The target is a surface antigen domain-containing protein from Roseateles.

Target sequence: MTLGPPAQAAGWIAALKNTPAESFDDEDLQMFLAAGVKALNAEGTPEVVNWSNPATGAAGRFKELRRTETKDGRTCKRLQIWVSMKKWGEKSSVWMACKSEQGRWGLAAAK

Starting nanobody, numbered sequentially along the chain: DVQLQASGGGSVQAGGSLRLSCVASQNIFSDYVAGWYRQVPGSQRERVALILETVTWYAGSVEGRFTISRDNAKNSIYLQMNNLKPEDSAVYYCRAMKKNSYWGQGTQVTVSS

Modelled complex:
């Protein structure tokens, strides 16, 4: 018996749980997600992807820590993700994202 | 001039499931942040689930029970809602956002105990 695919949903929820990101408005979340896509799709030398929303004070960054391949040839990235809200602190977490055969990224808690 | 049409709401007993659909009049879901929001009368509209490419976000109250998905060929997004609870009762709205923001009309979900 296999469990359903909880890791994808849990991964994103866990990345933002108990962080300033719970206070992000719609524009903040759009910026966060767009930065994540940019970081995951980067192919060359790893770059830190920053984002910020001056209107709310929300900000964050994505940093690729490591890029590896699984035995079956899938690319995986270990990412450090920061989220902050003006004056109220910054939180970070580490995640593993692996690219499927179809070219889509699935996020899971880092091992 | 993009129009979003939400459907699939209805009445169900607690523990039940519903699937919401949102169809766009143009191909916009491929590069917009798309999602579902809900509103109970007298409260602010709250985010339920968002999707951009393969990246999703869910509110903590629905984690593990709801799944957002996208079918670009049909210009549609969906919300599969499982293990429904009375507190999930609300009007559900779909949205697509980039520089512009588009909202669908609401679809009522009622979960009875």

All structures and binding effects described here come from computation rather than measurement.

Problem: What does T54D, in the binder's CDR2, do to the starting design?

Solution: It is predicted to strengthen binding and becomes the baseline. T54 only grazes the target's R104 and W105. D54 forms a hydrogen bond with target N41 and a salt bridge with K99, and it rests against W105 with a hydrogen bond between their backbones. A short carboxylate seems well matched to this polar, positively charged patch.

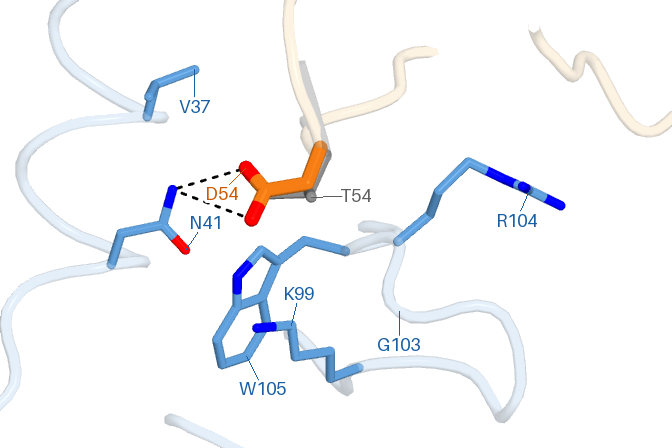
T54D near target N41, K99 and W105, with the old binder overlaid on the new pose, the old side chain gray, the new one orange and target residues blue. The close-ups each come from a single predicted structure, whose polar contacts are dashed; some don't hold up in repeat predictions, and the text doesn't count them.

Problem: How does removing that charge with D54N compare?

Solution: The variant is expected to bind about equally well, and the baseline keeps D54. N54 loses the salt bridge to target K99 and the packing on W105, while binder R47 loses a hydrogen bond to the target's F24 backbone. However, N54 keeps the bonds to N41 and the W105 backbone and adds one to the G103 backbone. A short hydrogen-bonding side chain may matter more here than charge.

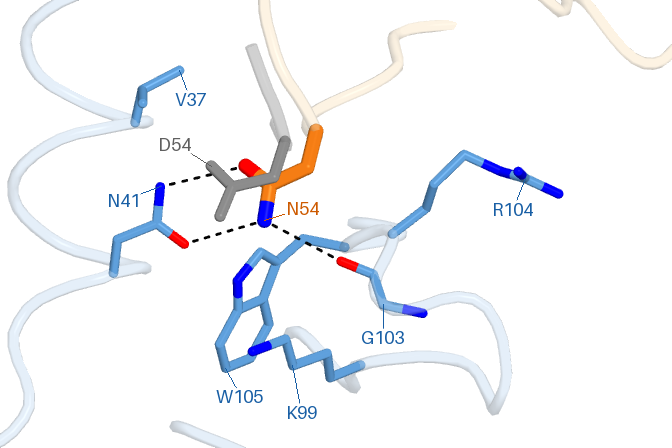
D54N beside target N41, K99, G103 and W105.

Problem: What follows from V33Y/M97R, in CDR1 and CDR3?

Solution: The pair is computed to be favorable, and both mutations join the baseline. V33 touches only target Q30, whereas Y33 lies along L29, Q30 and L33 and forms a hydrogen bond with D26. R97 trades methionine's contact with D26 for packing on E27 and a hydrogen bond to Q30. Binder L52 loses touch with target V37. Both new side chains plausibly suit this partly acidic, partly hydrophobic helix, but their contributions cannot be separated.

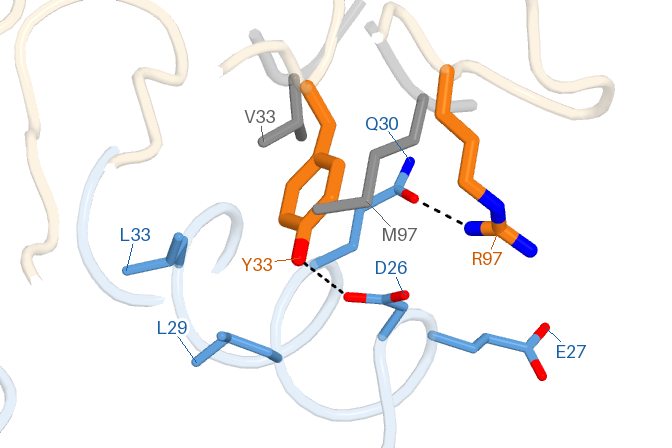
V33Y/M97R with target D26, E27, L29, Q30 and L33.

Problem: How does the binder respond to W57S/K98R, in CDR2 and CDR3?

Solution: It is expected to be a much weaker binder, with no reliable predicted pose. In the baseline, W57 covers target W12, L29 and L33, and K98 bonds to Q30 through its backbone. Arginine could make the same backbone bond, so the loss of hydrophobic bulk at 57 is the likelier cause, though neither mutation is tested alone.

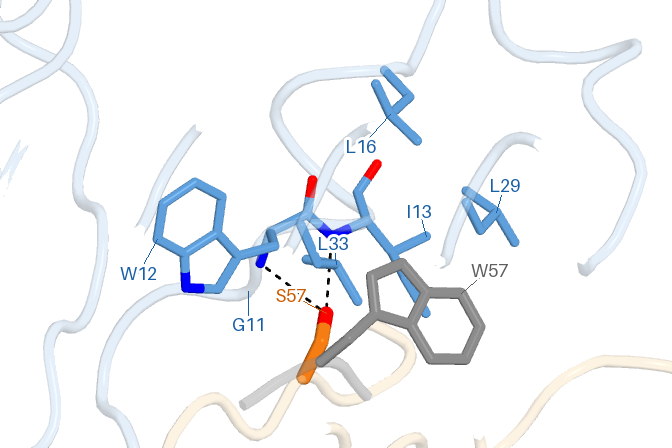
W57S near target W12, I13, L29 and L33.

Problem: What is the effect of Y33K in CDR1?

Solution: The mutation is predicted to weaken binding greatly, and the complex can no longer be modelled with confidence. Lysine might seem a match for target D26, but tyrosine both bonds to that residue and covers L29, Q30 and L33. A flexible, charged chain is probably a poor substitute for the ring against those leucines.

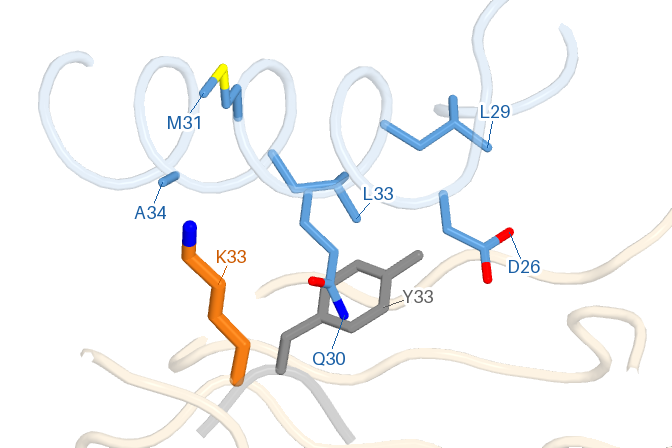
Y33K beside target D26, L29, Q30 and L33.

Problem: What happens with W57L in CDR2?

Solution: This variant is superior by the score and becomes the baseline. The pose shifts, and where W57 meets target W12, L29 and L33, L57 meets I13, L33 and L107. Binder R47 and L50 now reach target W12, and V55 reaches L107. In exchange, L50 leaves target L29, and D54 gives up its K99 salt bridge and its packing on W105. A smaller side chain that is still hydrophobic may let the surfaces settle together more comfortably.

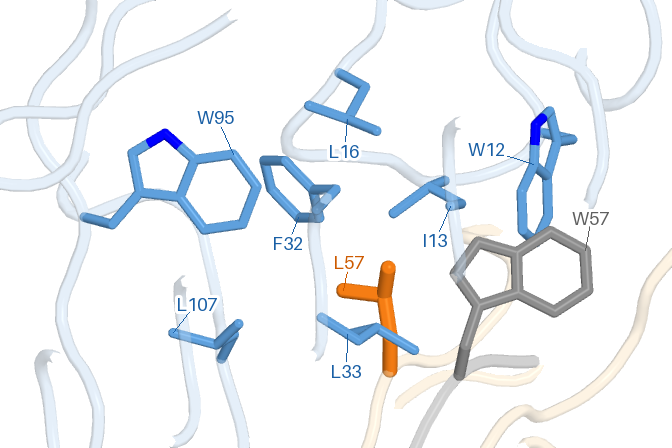
W57L among target W12, I13, L33 and L107.

Problem: Where does Y33Q leave the design?

Solution: It is expected to hurt considerably. Q33 touches only target Q30, losing tyrosine's hydrogen bond to D26 and its packing on D26, L29 and L33. Binder L57 picks up target W12, but R47 and L50 lose it, and V55 loses L107. Being able to form hydrogen bonds is apparently not enough without the ring's reach and broad face.

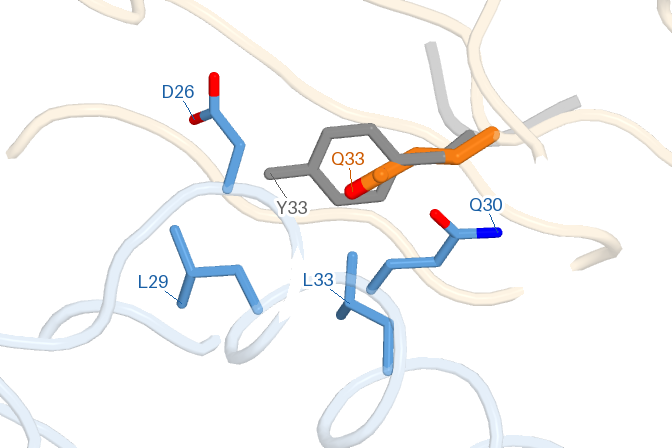
Y33Q with target D26, L29, Q30 and L33.

Problem: What comes of Y33N/R95N, in CDR1 and CDR3?

Solution: The combination is computed to be highly unfavorable. N33 retains only the contact with target Q30, and N95 has no consistent partner, whereas R95 forms a salt bridge with D26. The pose moves, bringing binder L50 and L57 onto target L29 but pulling R47 and L50 off W12 and V55 off L107. Removing two partners of D26 is a plausible cause, though each mutation's share is unknown.

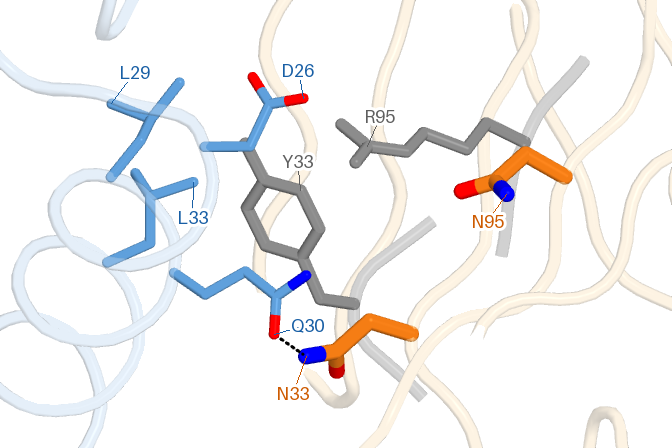
Y33N/R95N near target D26, L29, Q30 and L33.

Problem: How does the charge reversal R95E fare?

Solution: The variant is expected to be a weaker binder. The salt bridge with target D26 gives way to two negative charges close together. Binder Y33 also loses its hydrogen bond to D26 and R97 its packing on E27, although L52 regains target V37. Repulsion probably unsettles the neighboring interactions as well.

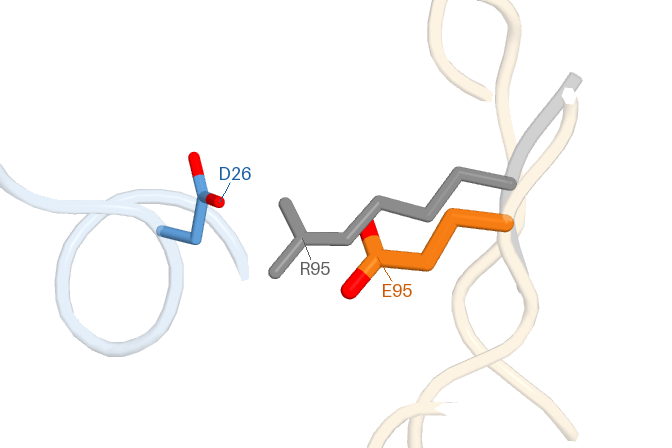
R95E beside target D26.

Problem: What does V55I, in CDR2, change?

Solution: It is expected to help and is carried into the baseline. V55 contacts target V37, L40, W105 and L107, while I55, in a shifted pose, sits against W12, G36 and V37. Binder D54 recovers its salt bridge with target K99 and gains a hydrogen bond to W105, and binder Y37 packs against D26. R47 and L50 lose target W12, and L50 also loses L33. The extra carbon may fill the space over the target's glycine and seat the loop better.

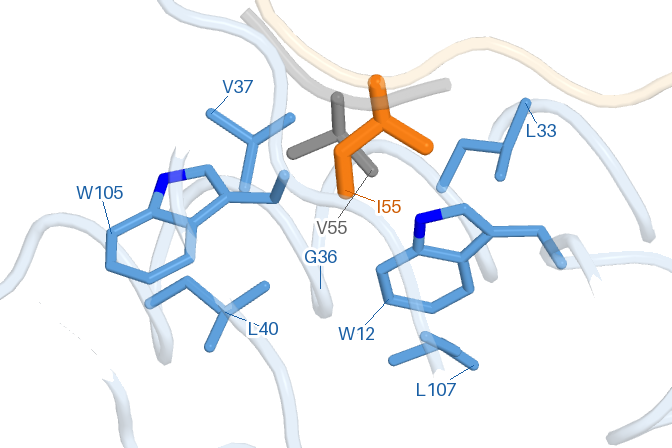
V55I among target W12, G36, V37, L40 and W105.

Problem: What is the result of I51Y in CDR2?

Solution: The variant is far inferior by the score, and its pose is uncertain. I51 only brushes target R104, so direct contacts do not explain this. Position 51 commonly points into a nanobody's core, where a bulky ring could distort the loop.

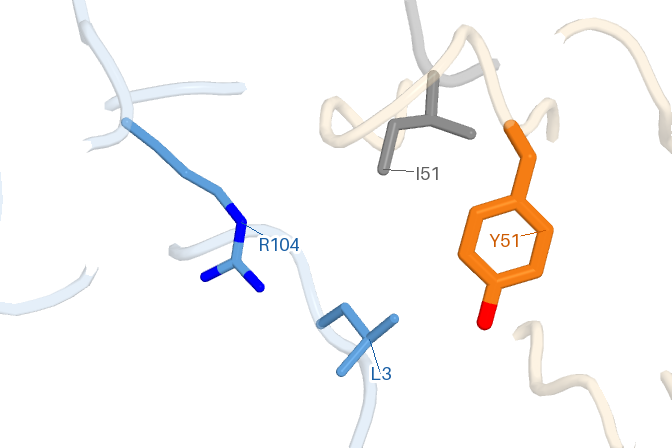
I51Y with target L3 and R104.

Problem: And what about L52N, one position along?

Solution: Binding is predicted to weaken sharply, with no dependable pose to inspect. L52 rests on target L33 and A34, a nonpolar stretch of helix. Asparagine is similar in size, but its amide would probably be shielded from water there without finding a hydrogen-bond partner.

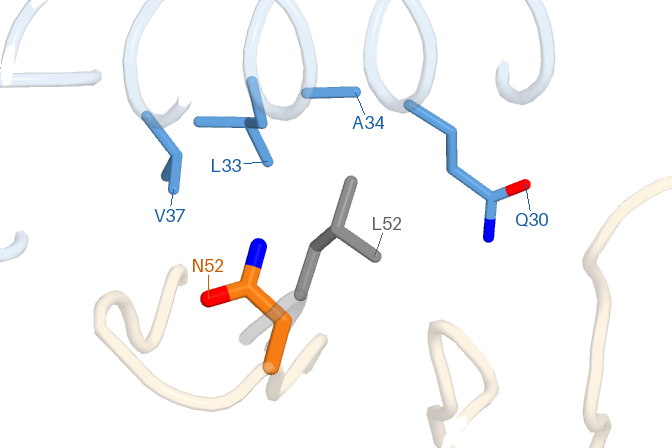
L52N beside target L33, A34 and V37.

Problem: How does I51D/R97K, in CDR2 and CDR3, perform?

Solution: It is computed to be strongly unfavorable, and the binder cannot be placed confidently. In the baseline, I51 scarcely meets the target, while R97 lies against target E27 and Q30 and forms a hydrogen bond with Q30. Aspartate may put a charge into the binder's core, and lysine may not reproduce arginine's bonding geometry. Either could be responsible.

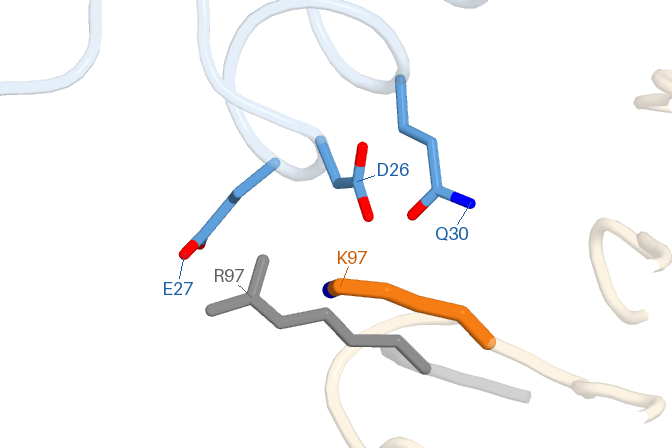
R97K, from the I51D/R97K variant, near target D26, E27 and Q30.

Problem: What if the pair is I51L/R97K instead?

Solution: This too is expected to be a much weaker binder, again without a trustworthy pose. Leucine keeps position 51 hydrophobic, which casts suspicion on the shared R97K and its possible effect on the contacts with target E27 and Q30. Yet R97K is never tested alone, and every variant that replaces I51 fares badly, so isoleucine's exact shape may matter too.

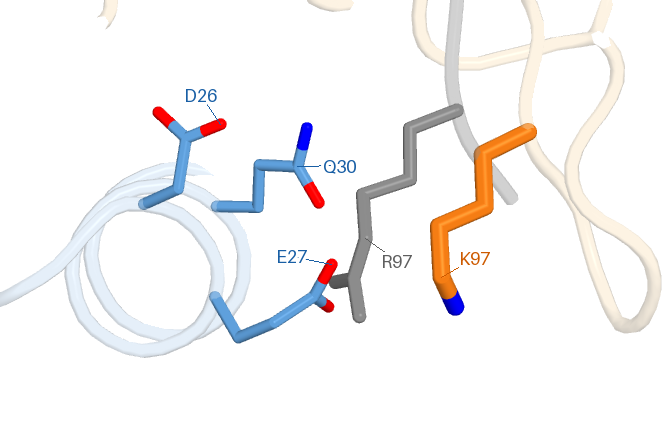
R97K, from the I51L/R97K variant, with target D26, E27 and Q30.

Problem: What does R95K do in CDR3?

Solution: It is predicted to weaken binding. K95 keeps the salt bridge to target D26 but lacks arginine's packing against it. Across the interface, binder D54 loses its K99 salt bridge and a hydrogen bond to W105, and I55 moves from target W12 to L40. New contacts, from binder T56 to the W105 backbone and from L57 to target L33, evidently do not compensate. Arginine's flat, broad tip seems to offer something beyond charge.

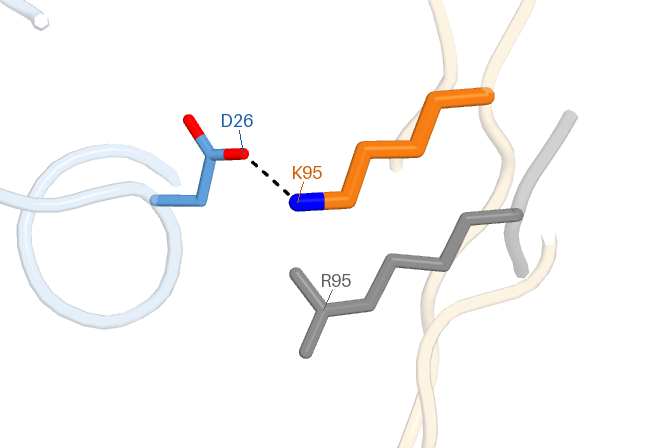
R95K beside target D26.

Problem: How does lengthening the CDR2 acid with D54E turn out?

Solution: It is expected to hurt badly. E54 keeps the bonds to target N41 and the W105 backbone and packs on R104 and W105, but loses the K99 salt bridge and the other hydrogen bond to W105. Binder I55 gains target L40, while Y37 stops packing on D26. Since asparagine is tolerated without that salt bridge in an earlier baseline, the added length is the likelier problem.

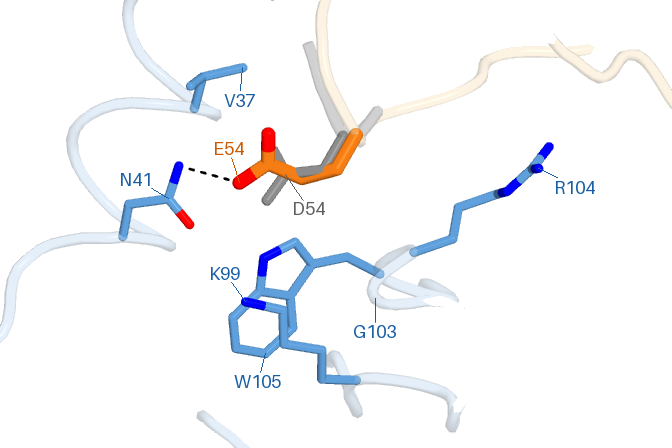
D54E near target N41, K99, R104 and W105.

The best design overall carries V33Y/T54D/V55I/W57L/M97R. It is expected to be a much stronger binder than the start, and its interface is predicted with confidence.

Final sequence: DVQLQASGGGSVQAGGSLRLSCVASQNIFSDYYAGWYRQVPGSQRERVALILEDITLYAGSVEGRFTISRDNAKNSIYLQMNNLKPEDSAVYYCRARKKNSYWGQGTQVTVSS

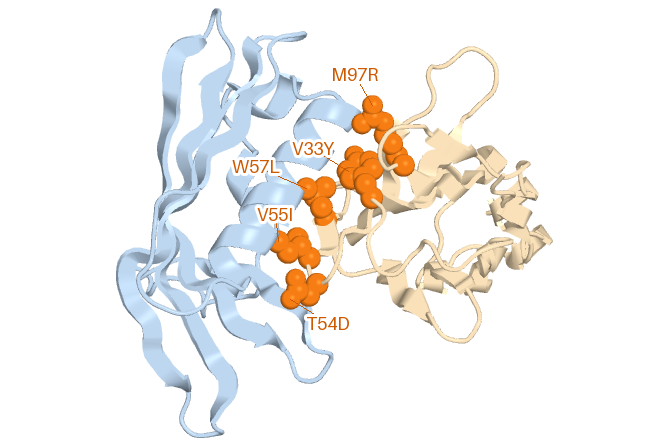
The final complex, with the target pale blue, the binder pale orange and side chains that differ from the start as orange spheres.

The predictions favor a binder that surrounds target D26 with positive charges and hydrogen-bond donors, supplied here by R47, R95, Y33 and Y37. Tyrosine at binder position 33 also covers the adjoining helix, and arginine is preferred at 95. R97 and the K98 backbone engage target Q30, although their individual value is not isolated.

The target's hydrophobic surface around W12, L33, A34, G36 and V37 favors medium-sized aliphatic side chains, namely the binder's L52, I55 and L57. The polar patch at target N41, K99 and W105 favors a short side chain at binder position 54, either aspartate or asparagine.

The predictions argue against lysine or amides at binder position 33, an acid or lysine at 95, glutamate at 54 and a polar residue at 52. They also suggest keeping position 57 hydrophobic and leaving I51 and R97 in place. Preserving charge alone does not ensure a good match to this target, because length and shape appear to count as well.